Designing a minibinder against a Rickettsia PIN domain protein

The surface covered by this binder, on a PIN domain protein from Rickettsia, was a largely hydrophobic patch between helices, bordered by glutamates and a stretch of exposed backbone. The starting minibinder, 76 residues long, laid its first helix across the patch and ran its N-terminal loop along that backbone. All the structures and binding effects described here were computed, and none was measured.

The target sequence: MIGIDTNILVRYLTEDDLVQSVKATELIKKYFGQENSIFINNIVICELVWVLEKGYKYSKEQIIMVLKEIFSTVEFSFENQQILWLSILEYETHKTDFLIF

The starting binder: MRIRAISFIFLILFVRALNYKKEKPNASEEEKKEAAKSLLETYRELKKEAYEKYPEYEGFDEEEMEKAFLNILLSN

Folding the sequences together gives this model.
């Protein structure tokens, strides 16, 4: 299991040219199909939301879609899966900023 | 709680579909359908590489994946 930081995750998800993102491509090749092999801590998730919203101008609906897909990604492991899911649902149902409980 | 499990490969392509919408807001329906086919081809190639490394890796239903890409690209 390997931990990844926000810079790596953001480049994976937002880079138009995967060839220029050698670290991202090697992560795909090394860990895909391996359940719970990539650790994503809560700080990385919160920073990703900020980058998508402020940097890439994603709408709240689009950010929720990304969060749910991240949550469902079989290779990812989280600090607390149940708390993360509840935090995503709270974000979806209220007019507040994203916060992990 | 169990949500539909997806691979990291799909997540990357899902986000690329979202980025396509933001970068090409005036794309025609035909251009969006072509983008969906391209995403699906990339998914198939990356899935084949995963299968070579891990023969037990089955991936997800490609028809559902294409439908997901189309829903993202064609929605408002």
């Amino acid at each position: 299991m390997i931990g990844i930081d926000t810079n790596i995750l953001v480049r994976y998800l937002t880079e138009d040219d995967l060839v220029q993102s050698v670290k991202a491509t090697e992560l795909i090749k090394k860990y895909f199909g391996q359940e719970n092999s990539i650790f994503i801590n809560n700080i990385v998730i919160c920073e990703l939301v900020w980058v998508l919203e402020k940097g890439y101008k994603y709408s709240k609906e689009q950010i929720i879609m990304v969060l749910k897909e991240i949550f469902s990604t079989v290779e990812f492991s989280f600090e607390n899966q149940q708390i993360l899911w509840l935090s995503i649902l709270e974000y979806e149902t209220h007019k507040t900023d994203f916060l992990i409980f | 709680m169990r949500i539909r499990a997806i691979s990291f490969i799909f997540l990357i392509l899902f986000v690329r579909a979202l980025n396509y919408k933001k970068e090409k807001p005036n794309a025609s329906e035909e251009e969006k359908k072509e983008a969906a086919k391209s995403l699906l081809e990339t998914y198939r190639e990356l899935k084949k590489e995963a299968y070579e490394k891990y023969p037990e890796y089955e991936g997800f239903d490609e028809e559902e994946m294409e439908k997901a890409f189309l829903n993202i690209l064609l929605s408002n």

At each step, a script edited the working design, meaning the best binder up to that point.

1. Carrying leucine 11 to proline, the binder was predicted to bind worse than the starting design. Leu11, in its first helix, had nestled against target Leu13, Glu69, Ile70 and Phe76. The variant could not be placed reliably, perhaps because proline both offers less hydrophobic surface and disrupts a helix.

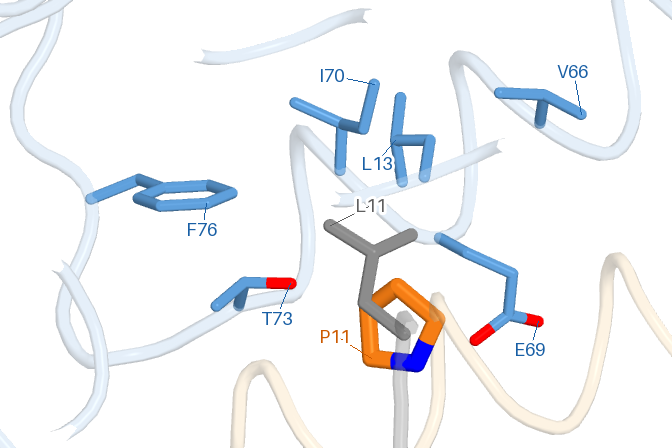
Leucine 11 to proline, with the old side chain in gray, the new one in orange, and target residues including Leu13, Ile70 and Phe76 in blue. In every panel, a dashed line is a polar contact in that particular model; the text counts only contacts that most of the models share.

2. As for serine 7 to valine with leucine 46 to phenylalanine, the modelled binding was looser. Binder Ser7 had only grazed the target, and Leu46, in the second helix, had made no lasting contact. The variant had no dependable placement, and the contacts did not explain why.

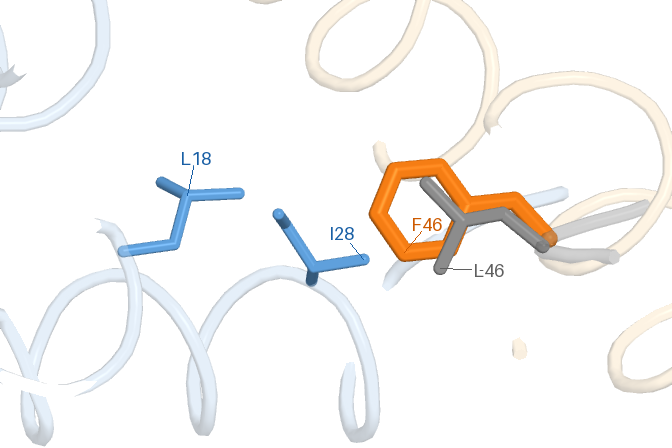
Leucine 46 to phenylalanine near target Leu18 and Ile28, with the variant overlaid on the earlier pose.

3. Where isoleucine 6 was changed to arginine, predicted affinity climbed. This loop residue kept its backbone hydrogen bonds to target Ser72 and Val74, and traded packing against Glu69, Ser72 and Thr73 for a salt bridge to Glu69. Pairing with that negative charge plausibly helped, and this became the working design.

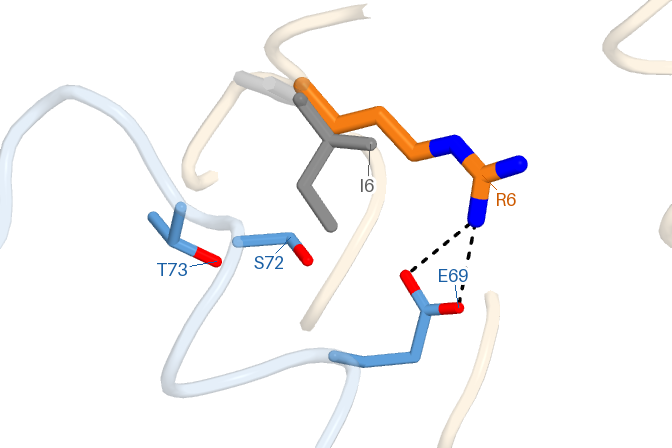
Isoleucine 6 to arginine beside target Glu69, Ser72 and Thr73.

4. The tyrosine 57 to phenylalanine variant brought no predicted gain or loss and was not kept. Either ring at this loop position rested on target Phe32 and Gly33, suggesting that the hydroxyl contributed little.

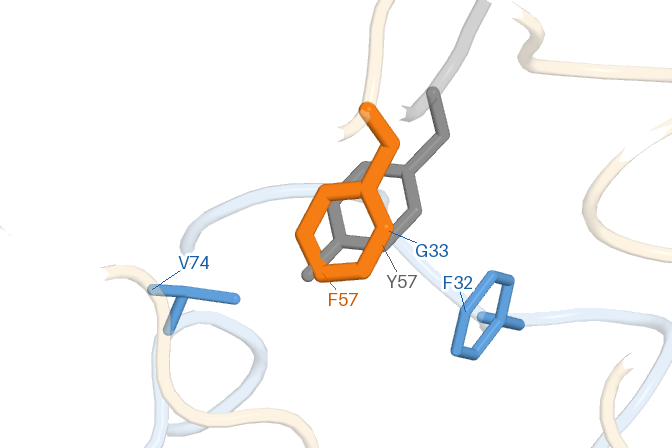
Tyrosine 57 to phenylalanine beside target Phe32, Gly33 and Val74.

5. For phenylalanine 8 to tyrosine, the call was that computed binding went down. Phe8, in the binder's first helix, had sat among target Leu27, Ile28, Ile38 and Phe76. Tyrosine added a hydrogen bond to the backbone of Ile28, but binder Val15 and Leu46 lost packing. Accommodating a hydroxyl in this greasy site may have shifted the binder.

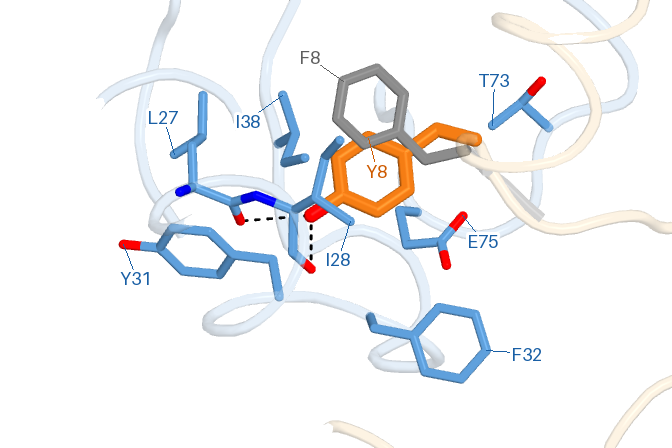
Phenylalanine 8 to tyrosine among target Leu27, Ile28, Tyr31, Phe32 and Ile38.

6. Carrying leucine 11 to glutamate, the binder was expected to bind far worse than the working design. No trustworthy complex emerged. The likely trouble was burying a negative charge against target Leu13, Ile70 and Phe76, next to the similarly charged Glu69.

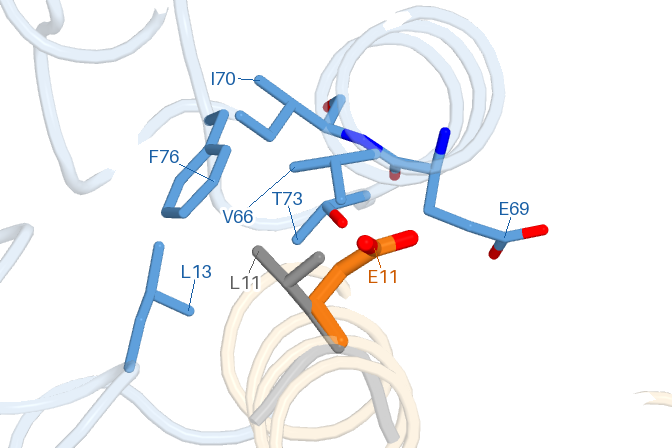
Leucine 11 to glutamate, overlaid on the earlier pose, near target Leu13, Glu69, Ile70 and Phe76.

7. As for isoleucine 9 to tryptophan, valine 15 to phenylalanine, lysine 22 to leucine and tyrosine 57 to isoleucine, together they loosened predicted binding. Binder Trp9 exchanged target Ile28 for Lys29, and binder Phe15 reached target Leu52. Position 57 kept its partners, but positions 22 and 16 lost hydrogen bonds to the target backbone at Lys57 and Glu15, respectively. The extra bulk may have unsettled the first helix, though no edit could be singled out.

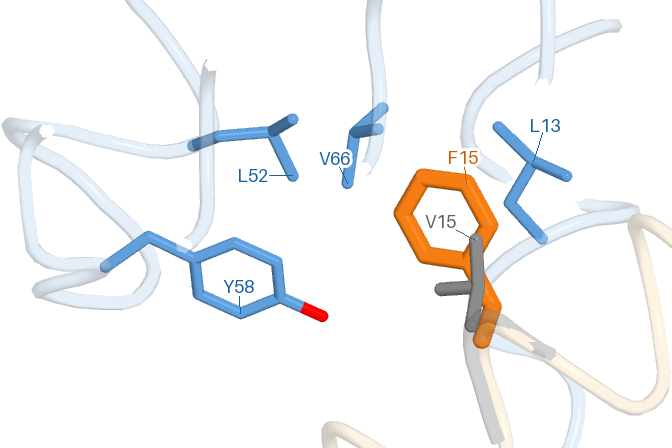
Valine 15 to phenylalanine among target Leu13, Leu52, Tyr58 and Val66.

8. Where arginine 6 to valine, lysine 22 to alanine, lysine 53 to tyrosine and tyrosine 57 to phenylalanine were combined, modelled affinity slipped. The salt bridge to target Glu69 disappeared, as did position 22's hold on target Lys57 and Tyr58. Binder Tyr53 met target Lys29, apparently without making up the difference, while position 57's contacts stayed the same.

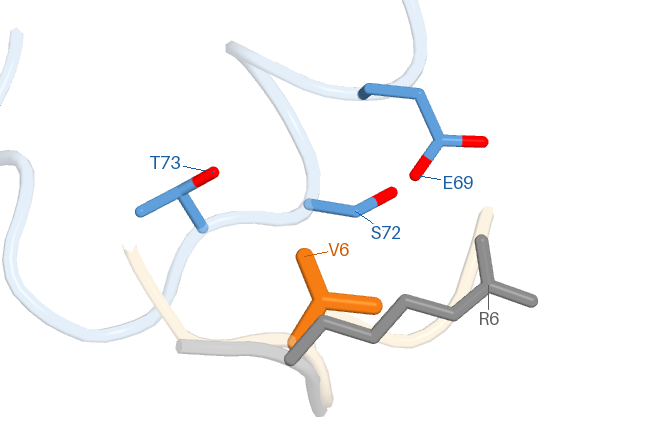
Arginine 6 to valine beside target Glu69, Ser72 and Thr73.

9. The phenylalanine 10 to leucine variant was dropped, with weaker predicted binding. Binder Phe10 had merely brushed target Glu69, and leucine found no regular partner. The effect may have been indirect, since binder Phe14 lost touch with target Met65 and binder Tyr54 lost its hydrogen bond to target Gln34.

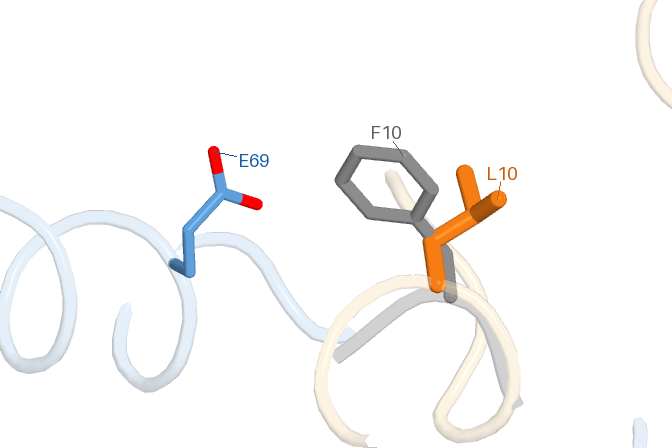
Phenylalanine 10 to leucine near target Glu69.

10. For arginine 6 to isoleucine, phenylalanine 8 to leucine, isoleucine 12 to alanine and tyrosine 54 to asparagine, the call was that predicted binding went up. Binder Leu8 settled among target residues including Tyr12, Ile28, Phe32 and Phe76, and its backbone gained a hydrogen bond to Tyr12. Position 12 left target Leu18 and Ile28 for that same tyrosine. The salt bridge to target Glu69 and the hydrogen bond to Gln34 were lost, but binder Arg16 formed a salt bridge with target Glu15. Smaller side chains may have seated the helix better, although the edits were not tested separately. All four entered the working design.

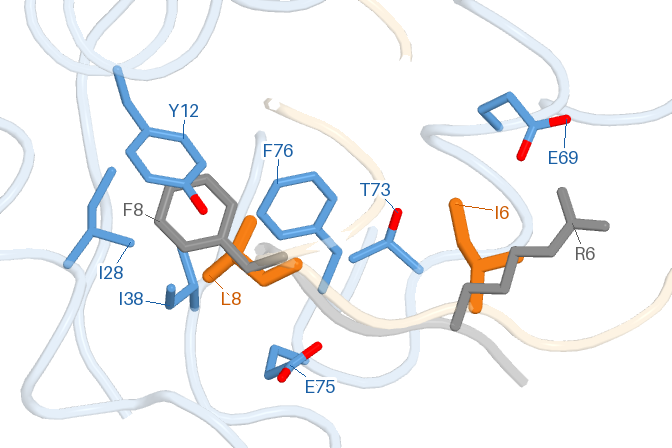
Phenylalanine 8 to leucine and arginine 6 to isoleucine, with target Tyr12, Ile28, Glu69, Thr73 and Phe76.

11. Carrying methionine 1 to glutamate, alanine 12 to glutamate, valine 15 to glutamine and alanine 50 to valine, the binder was computed to bind far worse. The old residues had touched target Trp85, Tyr12, Leu13 and Phe32, respectively, and the variant found no convincing position. Setting charged or polar groups against the first three of those hydrophobic partners was a plausible cause.

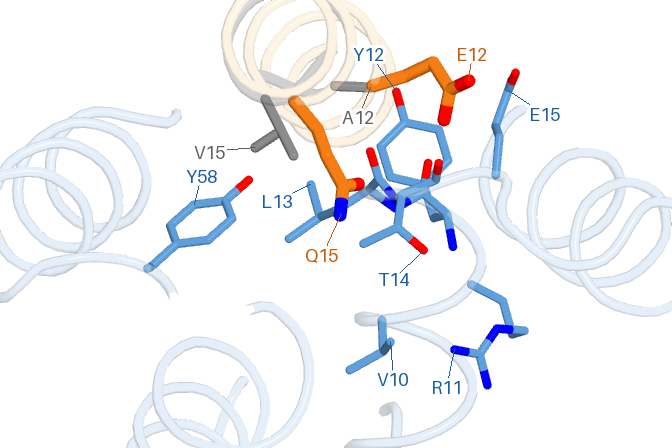
Valine 15 to glutamine and alanine 12 to glutamate, overlaid on the earlier pose, near target Tyr12, Leu13 and Glu15.

12. As for leucine 11 to phenylalanine, the predicted hold on the target was far looser. The binder's placement again became uncertain. Since phenylalanine is also hydrophobic, the result suggested that the pocket formed by target Leu13, Ile70 and Phe76 was selective for size and shape too.

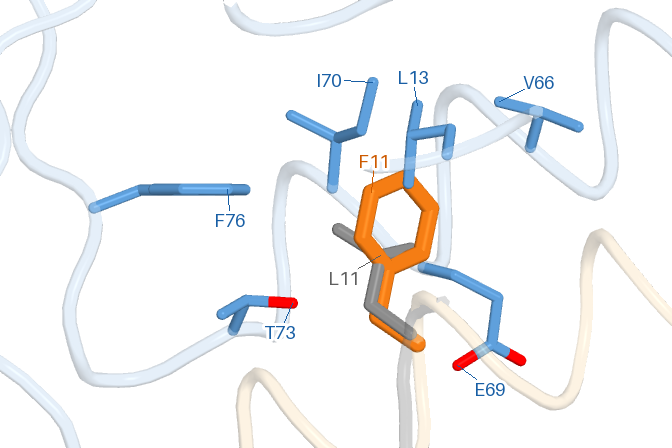
Leucine 11 to phenylalanine among target Leu13, Val66, Ile70 and Phe76.

13. Where methionine 1 to isoleucine was paired with arginine 2 to proline, expected affinity rose. Binder Met1 had touched only target Trp85, whereas isoleucine also reached Phe71 and Gln82. Position 2, previously unengaged, now lay against target Phe71 and Trp85, and binder Arg4 gained a hydrogen bond to the backbone of target Phe71. Proline may have stiffened the loop while presenting a nonpolar ring to these aromatics. Both edits were carried forward.

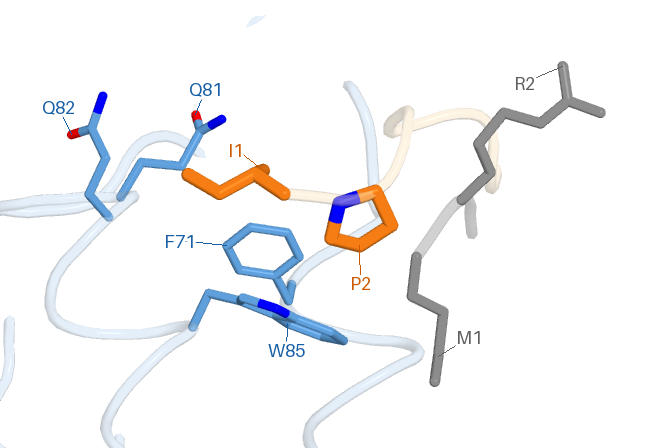
Methionine 1 to isoleucine and arginine 2 to proline near target Phe71, Gln82 and Trp85, with the old binder overlaid on the new pose.

14. The variant with phenylalanine 10 to arginine, valine 15 to phenylalanine, lysine 22 to tryptophan and lysine 53 to threonine was discarded, its predicted binding far worse. Position 10 stayed peripheral, binder Thr53 touched target Lys30, and binder Phe15 spread onto target Thr14, Leu52 and Tyr58. Binder Trp22 turned to target Gln62 and Met65, giving up the hydrogen bond to Lys57. That loss, or crowding at position 15, may have outweighed the new packing.

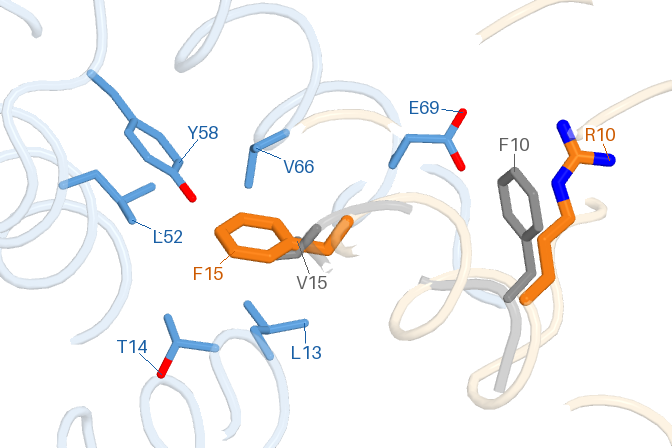
Valine 15 to phenylalanine and phenylalanine 10 to arginine, with target Leu13, Leu52, Tyr58 and Glu69.

15. For arginine 4 to serine, the call was that modelled binding fell. Binder Arg4 had hydrogen-bonded to target Asn36 and to the backbone of Phe71, Thr73 and Phe76. The much shorter serine held on to nothing, and binder Ile1 lost its packing too, suggesting that arginine had anchored this end of the loop.

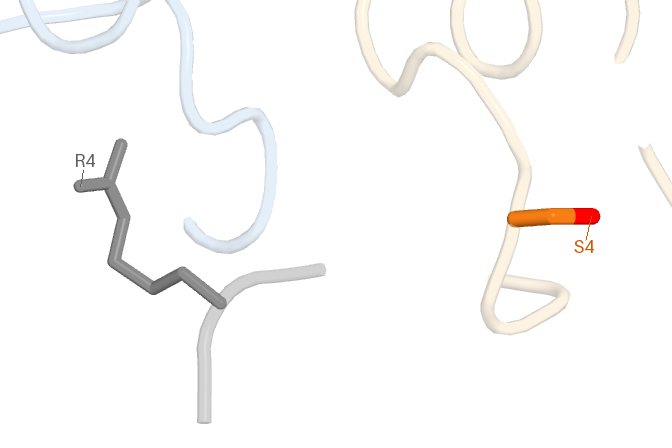
Arginine 4 to serine, with the old binder overlaid on the new pose and no target residue near enough to draw.

16. Carrying alanine 5 to tryptophan, serine 7 to glutamine, phenylalanine 14 to tryptophan and lysine 22 to valine, the binder was predicted to bind far worse. Positions 5, 7 and 14 kept the same partners. Binder Val22 still touched target Tyr58 but lacked the hydrogen bond to Lys57. That may have contributed, though the contacts left the size of the drop unexplained.

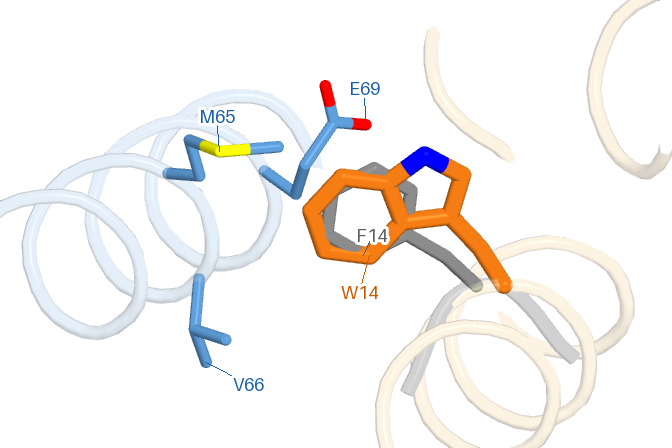
Phenylalanine 14 to tryptophan beside target Met65, Val66 and Glu69.

17. As for phenylalanine 10 to tyrosine with valine 15 to isoleucine, computed binding roughly matched that of the working design, which was retained. Binder Tyr10 leaned on target Glu69, while binder Ile15 kept target Leu13 and Val66 and added a hydrogen bond from its backbone to target Tyr58. Binder Ile1 and Pro2 lost packing, perhaps offsetting those gains.

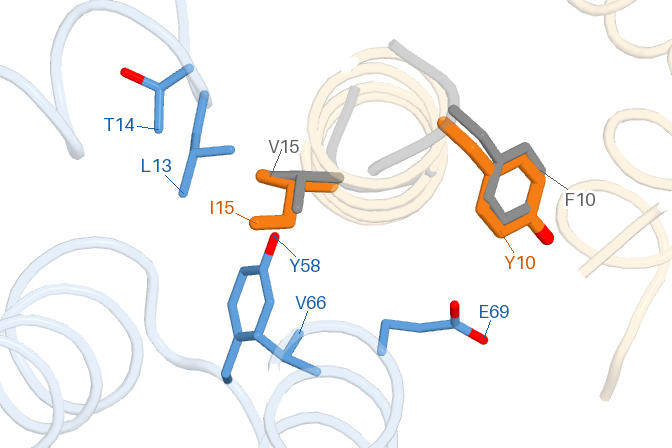
Valine 15 to isoleucine and phenylalanine 10 to tyrosine, with target Leu13, Tyr58, Val66 and Glu69.

The best design came from step 13 and was predicted to bind far better than the start, with a confidently modelled interface. It carried Ile1, Pro2, Leu8, Ala12 and Asn54, and position 6 had returned to isoleucine.

The final binder: IPIRAISLIFLALFVRALNYKKEKPNASEEEKKEAAKSLLETYRELKKEAYEKNPEYEGFDEEEMEKAFLNILLSN

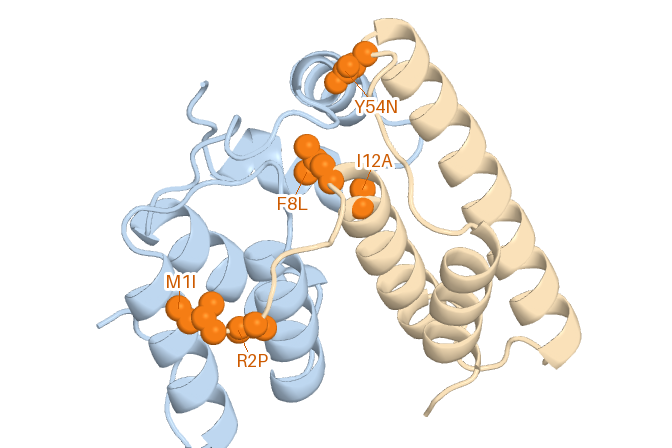
The final complex, with the target in pale blue, the binder in pale orange, and side chains that differ from the start as orange spheres.

So what did this target want? The predictions favored a first helix with a closely fitting hydrophobic face. Binder Leu11 did better than every replacement tried, Leu8 and Ala12 arrived in a favorable combination, and position 15 accepted valine or isoleucine. Along the binder's loop, they favored nonpolar Ile1 and Pro2 against target Phe71 and Trp85, the long hydrogen-bond donor Arg4, and backbone pairing from positions 5 and 6. At the rim, the best design joined binder Arg16 to target Glu15 and binder Lys22 to the backbone of target Lys57.

The predictions argued against proline, glutamate or phenylalanine at binder position 11, tyrosine at 8, leucine at 10 and serine at 4. More tentatively, because these edits came only in groups, they also favored keeping Lys22, avoiding a bulky ring at 15, and keeping charged or polar side chains away from positions 1, 12 and 15.